# Minibinder variants against a LuxR-family regulator

The target was a LuxR-family transcriptional regulator from Roseobacteraceae. Its site combined a stretch of strands and loops with neighbouring helices, offering aromatic and aliphatic side chains alongside exposed backbone.

Target sequence: MSESAPVDAEIFDRIAPSGYYIALRLRFHACVAVVNTLPAEWIDLYTGTGMLFVDPANRWANTEIGAIRWSDIELEDPSGVLEQARRHGLRFGLTIAIADRAGRPERSIAQLCRPDREFSDDEILVLEAELRRRHDALAPPTNITPAEIEVLALVRAGLRQKEIAWRLGVSEGAIKQRLRNARHKLGAANAAQATSIAASFNLI

Starting binder, 82 residues: SRERQLRTVERVIDRLRRDFDVERVDAPPDPGSRAAEQLVYRVFSRESGELGFSVIAQIFIDGDGNASLTLPMRFFAPVEFR

The two are predicted to dock like this:
């Protein structure tokens, strides 16, 4: 786990030294993680004047998939958001949007900036791959079985393992095995943590 | 401060209400999120009545007690509507 965080920070910082904004697994009512290293005065201006609603790069990130240099965006920019960004040192920008491979409605986006030149094709490939890696690393587990979900839900509801075994018509040993399997699949150290993680993914 | 960031959110949302119908949704941060608070707004076109996008305001508190704000935004997109 720790190796992904240090590598992540170094690669974006190296390639996008003017800063970047990353939103991971953005949904209609949630976003799992956000990183924003853009200049503070730009962030204050952007949020304080509502630029997110008229920003053509943000619109592209929400409607398209792939990567585009800001200079290639054909959407109209009537409020001059990208010109204002340039005046704050964000001279060359790149927008990346990743769709979820399993079809969940979550997407991850990045807005990345450098002061000196356009991002090269090789740099875009590297950045897109890193965003994809972070997106995939935050995916809910897909190999949890219905039987395992059922047991986790009953543990969350407060039933003890022998109560669960009686209710489901299986041995207490079978319940322990389902919990062990679920814990391993969720990366949890104990049953309580497993229910918390499963709930965070809306599996229970 | 947290209060200042909340006032910024209110100002941005009040601006939206001039042109859109806006509903606040009670949606706490995901358990894996580091956000201390989350305020979610669904924004509807007045012309069509359809959901156009969501604004997910997240407030973060660092170790020194300083508050920061992000305003992720999620549009309706064809991939999302399958």
């Amino acid at each position: 786990m720790s190796e992904s965080a240090p590598v992540d920070a170094e690669i974006f910082d190296r390639i996008a030294p003017s800063g970047y904004y990353i939103a991971l697994r953005l949904r209609f009512h949630a976003c799992v993680a956000v990183v924003n290293t853009l200049p503070a005065e730009w962030i204050d201006l952007y949020t304080g004047t509502g630029m997110l609603f008229v920003d053509p790069a943000n619109r592209w990130a929400n409607t398209e998939i792939g990567a585009i240099r800001w200079s290639d965006i054909e959407l109209e920019d009537p409020s001059g958001v990208l010109e204002q960004a340039r005046r704050h040192g964000l001279r060359f920008g790149l927008t990346i949007a990743i769709a979820d491979r399993a079809g969940r409605p979550e997407r991850s986006i990045a807005q990345l900036c450098r002061p000196d030149r356009e991002f090269s094709d090789d740099e875009i490939l590297v950045l897109e791959a890193e965003l994809r890696r972070r997106h995939d690393a935050l995916a809910p587990p897909t190999n949890i079985t219905p039987a395992e979900i059922e047991v986790l839900a009953l543990v969350r509801a407060g039933l003890r393992q022998k109560e669960i075994a009686w209710r489901l018509g299986v041995s207490e040993g079978a319940i322990k095995q389902r919990l062990r399997n679920a814990r391993h699949k969720l990366g949890a150290a104990n049953a309580a943590q497993a229910t918390s993680i499963a709930a965070s993914f809306n599996l229970i | 401060s947290r209060e200042r960031q909340l006032r910024t959110v209110e100002r941005v949302i009040d601006r939206l209400r001039r042109d859109f119908d806006v509903e606040r949704v009670d949606a706490p941060p995901d358990p894996g999120s580091r956000a201390a608070e989350q305020l979610v707004y669904r924004v509807f076109s007045r012309e069509s009545g359809e959901l156009g996008f969501s604004v997910i305001a997240q407030i973060f508190i660092d170790g020194d007690g300083n508050a920061s704000l992000t305003l992720p935004m999620r549009f309706f997109a064809p991939v999302e509507f399958r």

All structures and binding effects here came from computation, not experiment. The designs formed a ranked series, each made from and compared with the best design so far. Replacements always refer to the binder.

## 1. Met73Ser+Phe75Tyr

With Met73Ser+Phe75Tyr, predicted binding deteriorated sharply versus the start. In the binder's fourth strand, Met73 had rested against target Leu52 and Phe53, and Phe75 against target Asn62 and Thr63. Serine probably left a hydrophobic patch uncovered, but the variant could not be placed reliably, and neither replacement was tested alone.

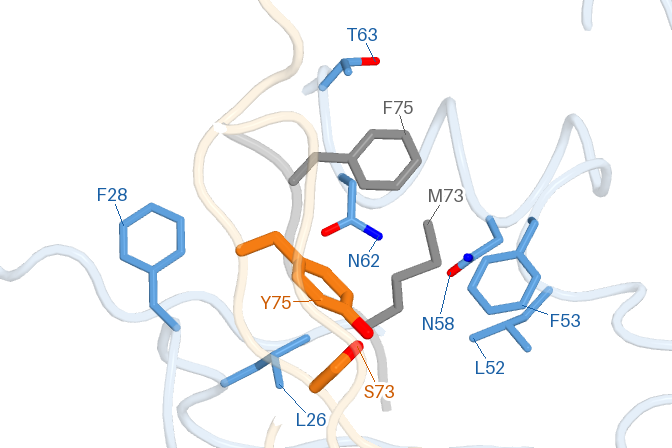
Met73Ser+Phe75Tyr laid onto the earlier pose near target Leu52, Phe53, Asn62 and Thr63, with old side chains gray, new ones orange and target residues blue. In every panel, a dashed line is a polar contact in that particular model; the text follows the consensus of the predictions, so the two can differ.

## 2. Pro72Phe+Phe75Leu

Given Pro72Phe+Phe75Leu, predicted binding rose greatly, and both were carried forward. Binder Pro72 had touched only target Leu26, whereas phenylalanine also reached Tyr21, Ala23, Cys31 and Val34. Binder Leu75 kept the backbone hydrogen bond to target Asn62 but lost Thr63. The ring plausibly filled a hydrophobic recess, though the pair shared the credit.

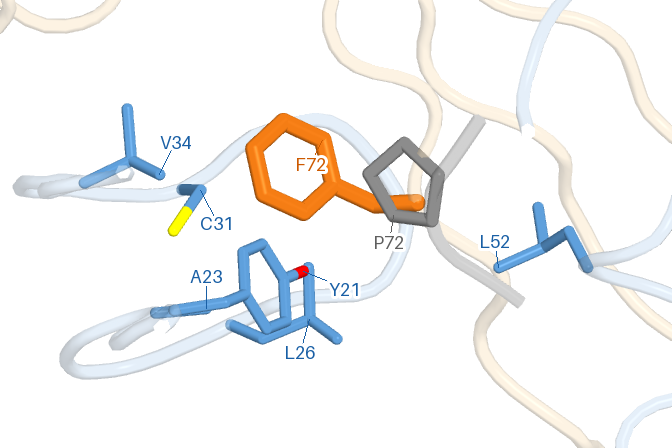
Pro72Phe among target Tyr21, Ala23, Leu26, Cys31 and Val34.

## 3. Arg74Asp

Arg74Asp was predicted to strongly disfavor complex formation. From the fourth strand, arginine had lain along target Leu26, Arg27, Phe28 and Arg107 and hydrogen-bonded to the Pro105 backbone. Aspartate reached only Leu26. Negative charge might seem suited to the nearby arginines, but the lost reach apparently mattered more.

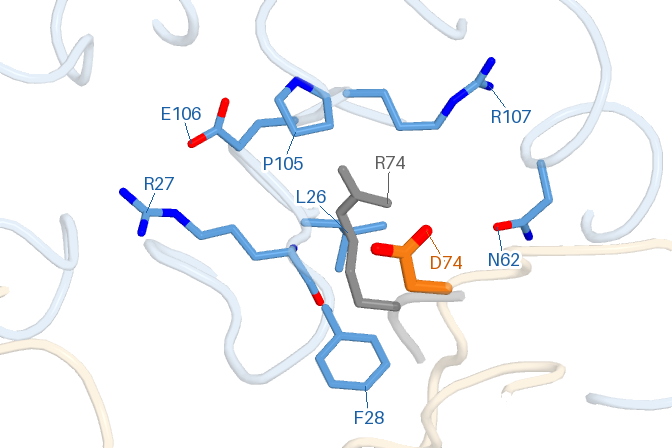
Arg74Asp beside target Leu26, Arg27, Phe28, Pro105 and Arg107.

## 4. Ser54Trp+Met73Trp

With Ser54Trp+Met73Trp present, the binder's modelled hold loosened greatly. Its third-strand Ser54 had hydrogen-bonded to the target's Phe28 backbone, while its Met73 had covered target Leu52 and Phe53. No dependable arrangement of the complex emerged, so crowding by the bulky rings remained only a possibility.

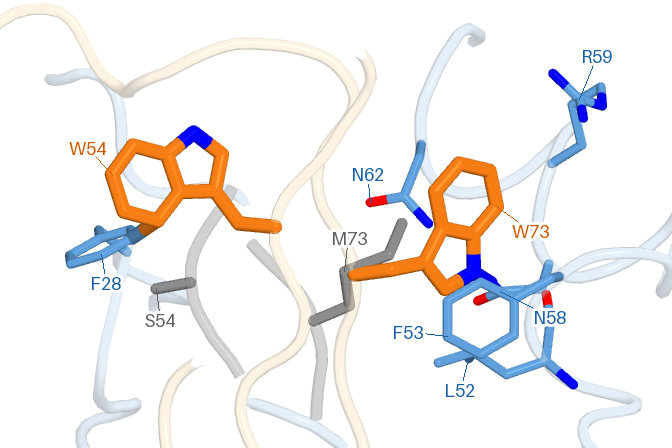
Ser54Trp+Met73Trp near target Phe28, Leu52, Phe53 and Asn62.

## 5. Thr8His

Once Thr8His was introduced, the design became a much weaker predicted binder. Threonine in the first helix had only grazed target Thr47 and Gly48. Histidine pressed against both and hydrogen-bonded to their backbone, while binder Phe81 lost contact with target Arg59. These contacts did not readily explain so large a drop.

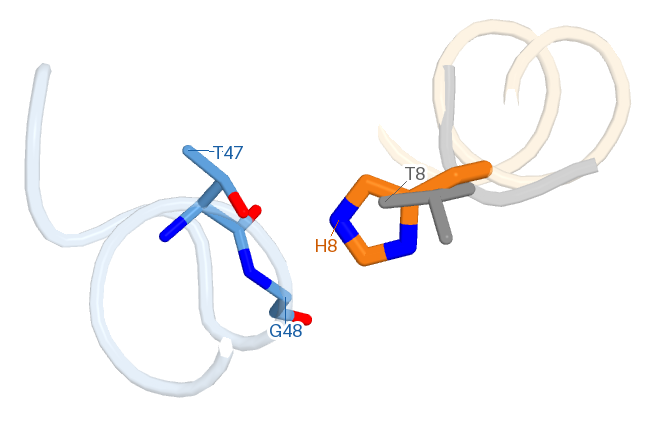
Thr8His beside target Thr47 and Gly48.

## 6. Arg74Met

Carrying Arg74Met, the binder was impaired in predicted binding. Of arginine's target partners, methionine kept only Arg27, and its side chain could not donate a hydrogen bond to Pro105. New contacts elsewhere with target Phe28 and His29 apparently did not compensate.

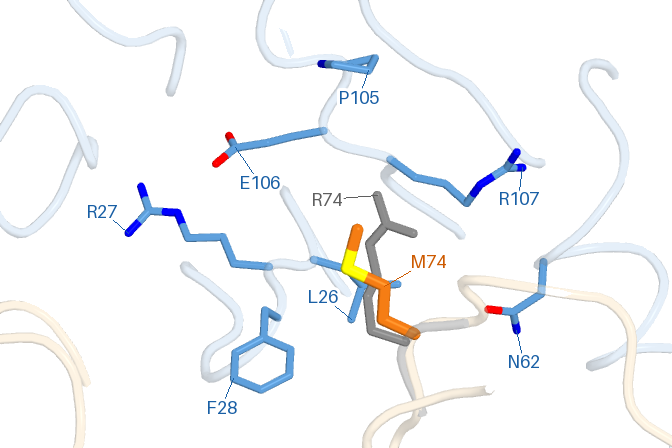
Arg74Met near target Leu26, Arg27, Phe28 and Pro105.

## 7. Arg74Ile

With Arg74Ile, computed binding deteriorated versus the best design so far. Isoleucine preserved contact with target Leu26, Arg27 and Phe28, but lost Arg107 and the Pro105 hydrogen bond. Together, the replacements here suggested that arginine's length and polar tip both counted.

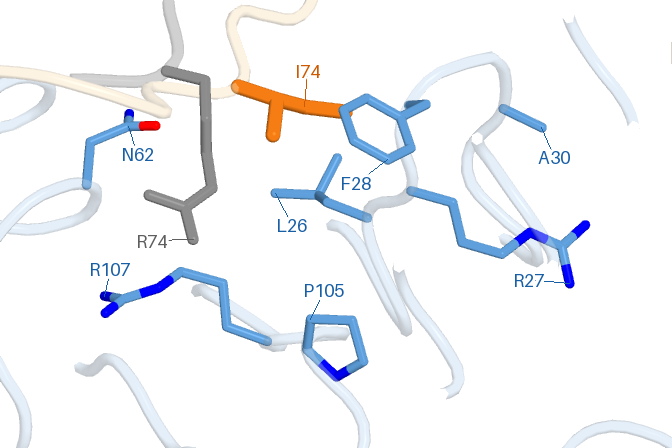
Arg74Ile near target Leu26, Arg27, Phe28 and Arg107.

## 8. Val40Leu+Phe81Arg

Given Val40Leu+Phe81Arg, predicted binding rose, and this became the best design so far. In the binder's second strand, Leu40 met target His29 as valine had. Its loop residue Phe81 had touched target Phe53 and Arg59, whereas arginine found no lasting partner. Binder Leu51 and Ser54 newly settled against target Phe28, perhaps reflecting a closer fit around that loop, but neither replacement was isolated.

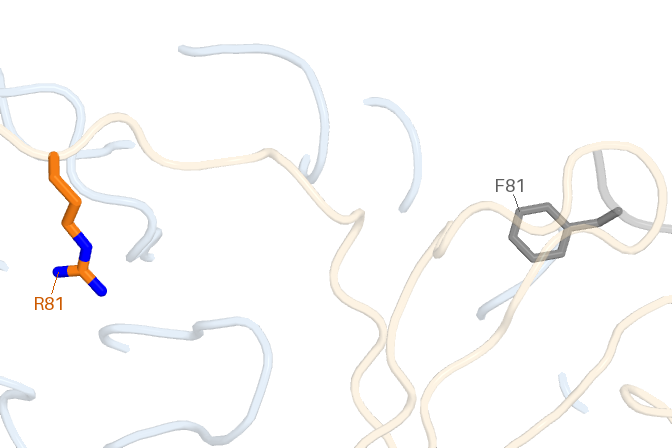
Phe81Arg with the old binder laid onto the new pose and no target residue close enough to draw.

## 9. Arg11Ala+Leu75Gly

Arg11Ala+Leu75Gly was expected to strongly disfavor complex formation. The binder's helical Arg11 had merely brushed target Gly48, and alanine made no persistent contact. Glycine gave up leucine's packing and backbone hydrogen bond with target Asn62, and binder Phe76 left target Phe28. Glycine's flexibility may have unsettled the end of the fourth strand.

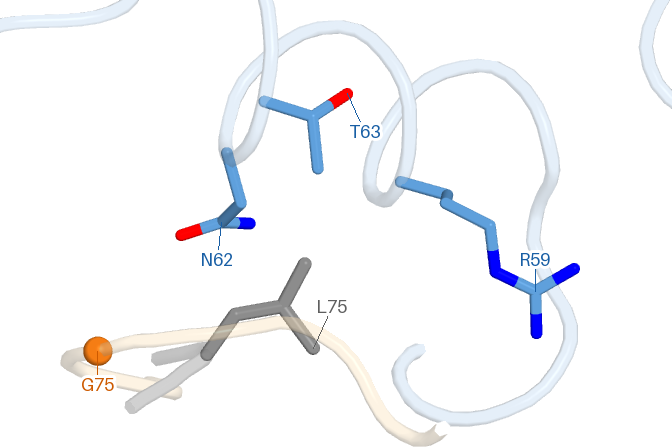
Leu75Gly near target Arg59, Asn62 and Thr63.

## 10. Leu40Val+Ser54Ile

With Leu40Val+Ser54Ile present, the predicted hold loosened greatly. Valine only skimmed target His29, where leucine had made contact, and isoleucine touched target Phe28 without serine's hydrogen bond. Binder Gln58 also lost its bond to the target's Cys31 backbone. The fit along this stretch may have shifted, through either replacement or both.

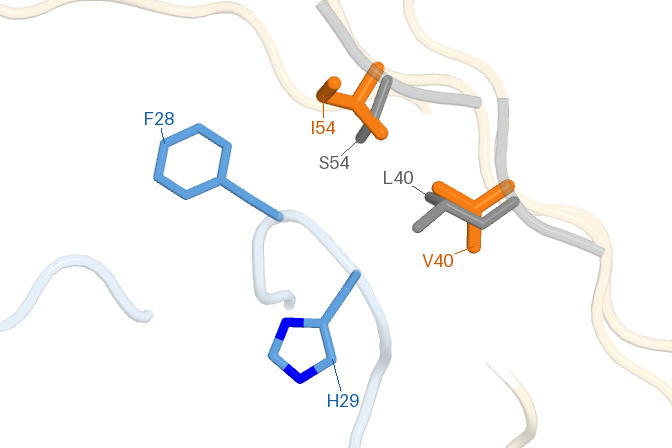
Leu40Val+Ser54Ile beside target Phe28 and His29.

## 11. Leu16Phe+Ala27Glu

Once Leu16Phe+Ala27Glu was introduced, the design became a far weaker binder in the model. Its helical Phe16 met target Phe53 as leucine had, and its loop Glu27 engaged target His29 more than alanine had. However, binder Leu51 and Phe76 both lost target Phe28, suggesting that added bulk disturbed packing elsewhere.

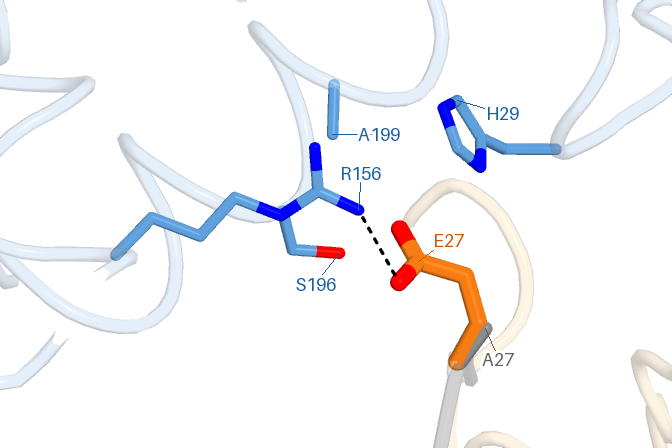
Ala27Glu near target His29, Arg156, Ser196 and Ala199, with the old binder laid onto the new pose.

## 12. Val12Ser+Phe72Met

Carrying Val12Ser+Phe72Met, the binder was about unchanged in predicted binding, and the pair was not kept. In the first helix, serine traded valine's contact with target Phe53 for a hydrogen bond to the Thr47 backbone. Methionine retained target Leu26, Cys31 and Val34 but missed Ala23, so a flexible hydrophobic chain seemed able to stand in for the ring.

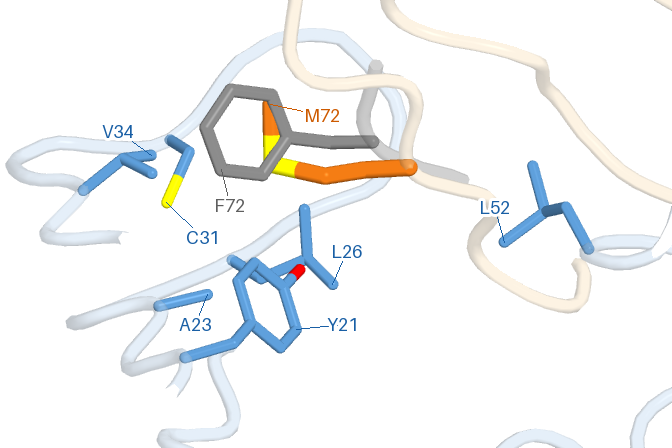
Phe72Met among target Ala23, Leu26, Cys31 and Val34.

## 13. Ser54Val

With Ser54Val, predicted binding held roughly steady, and serine stayed. Valine lay against target Phe28 without hydrogen-bonding to its backbone. That bond therefore looked dispensable, and its loss alone was unlikely to explain design 10.

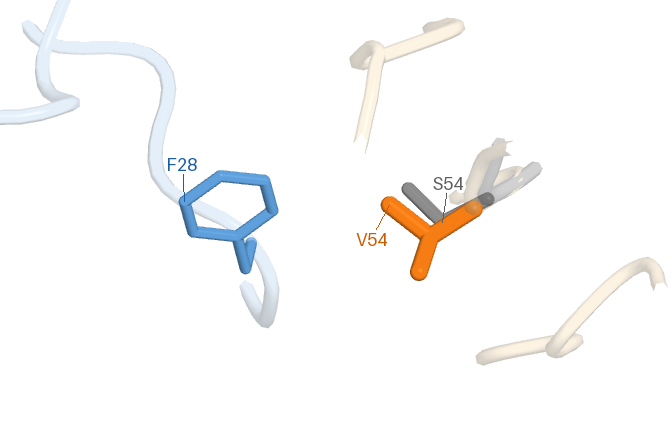
Ser54Val beside target Phe28.

## 14. Asp30Pro

Given Asp30Pro, computed binding rose, and the replacement was carried forward. This binder loop position exchanged a salt bridge with target Arg27 for nonpolar contact with Ala30 and Val32. Binder Arg74 also gained a hydrogen bond to the target's Asn62 backbone. Proline may have stiffened the loop while burying hydrophobic surface, which can be worth more than an exposed charge pair.

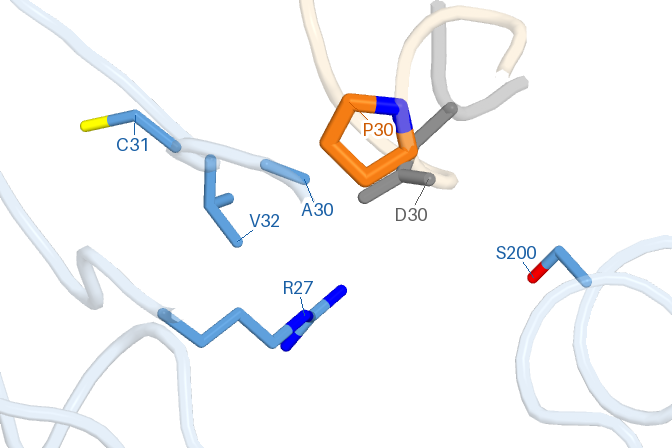
Asp30Pro near target Arg27, Ala30 and Val32.

## 15. Arg15Gln+Ser54Asn

Arg15Gln+Ser54Asn left modelled complex formation essentially unaffected and was not adopted. In the first helix, glutamine lost arginine's hydrogen bond to the target's Thr49 backbone. Asparagine preserved serine's bond to target Phe28, with less packing. Both positions appeared to tolerate these polar substitutes, although opposing effects could have cancelled.

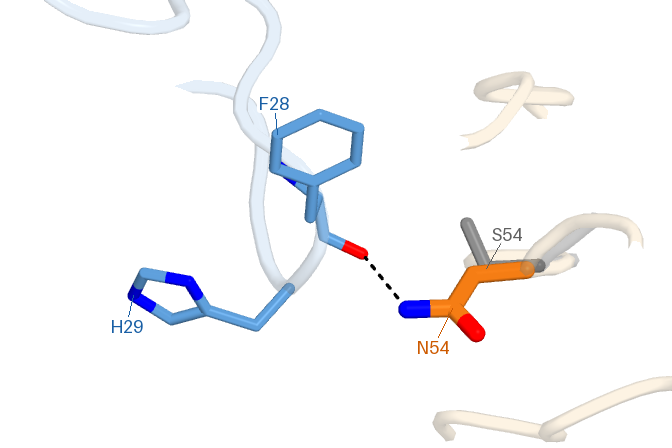
Ser54Asn beside target Phe28 and His29.

## 16. Leu71Thr

With Leu71Thr present, the binder's predicted hold loosened. Leucine in the fourth strand had nestled against target Thr47 and Leu52, which threonine scarcely reached, and binder Leu69 also lost target Thr47. The shorter, more polar side chain probably covered this helical surface less well.

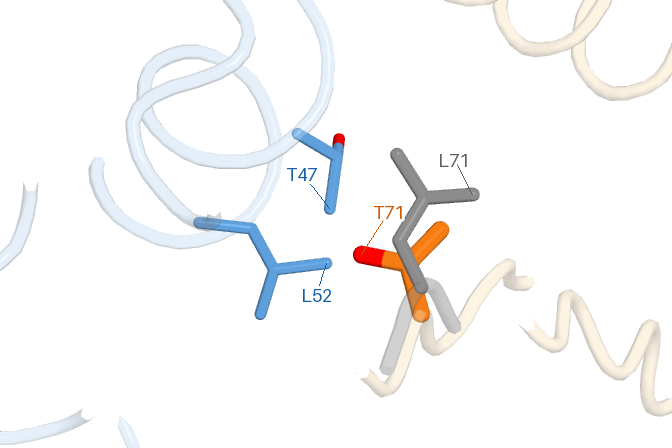
Leu71Thr beside target Thr47 and Leu52.

## The best design and what the target favored

Design 14 ranked best overall, with predicted binding far above the start and a confidently modelled interface. It carried Asp30Pro+Val40Leu+Pro72Phe+Phe75Leu+Phe81Arg.

Final sequence: SRERQLRTVERVIDRLRRDFDVERVDAPPPPGSRAAEQLLYRVFSRESGELGFSVIAQIFIDGDGNASLTLFMRLFAPVERR

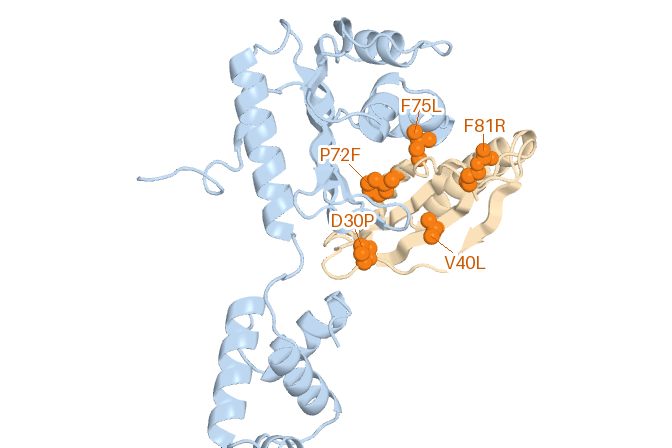
The final complex, with the target pale blue, the binder pale orange and side chains that differ from the start as orange spheres.

The predictions favored a largely hydrophobic fourth strand on the binder: leucine at 71 against target Thr47 and Leu52, a large nonpolar residue at 72 against target Leu26, Cys31 and Val34, methionine at 73 over target Leu52 and Phe53, and leucine at 75 beside target Asn62. Evidence for 72, 73 and 75 came only from paired replacements. At binder position 74, arginine outranked every alternative tried, despite the positive charge nearby.

Elsewhere on the binder, the predictions favored proline at 30 against target Ala30 and Val32, and leucine at 40 against target His29, introduced together with arginine at 81. Binder position 54 accepted serine, valine or, in a pair, asparagine.

The predictions argued against shortening binder Leu71 or Arg74 and against histidine at 8. Less certainly, because these came in pairs, they disfavored glycine at 75, serine or tryptophan at 73, isoleucine or tryptophan at 54, and added bulk at 16 and 27. Overall, they favored well-fitted nonpolar contact over simply adding hydrogen bonds or opposite charges.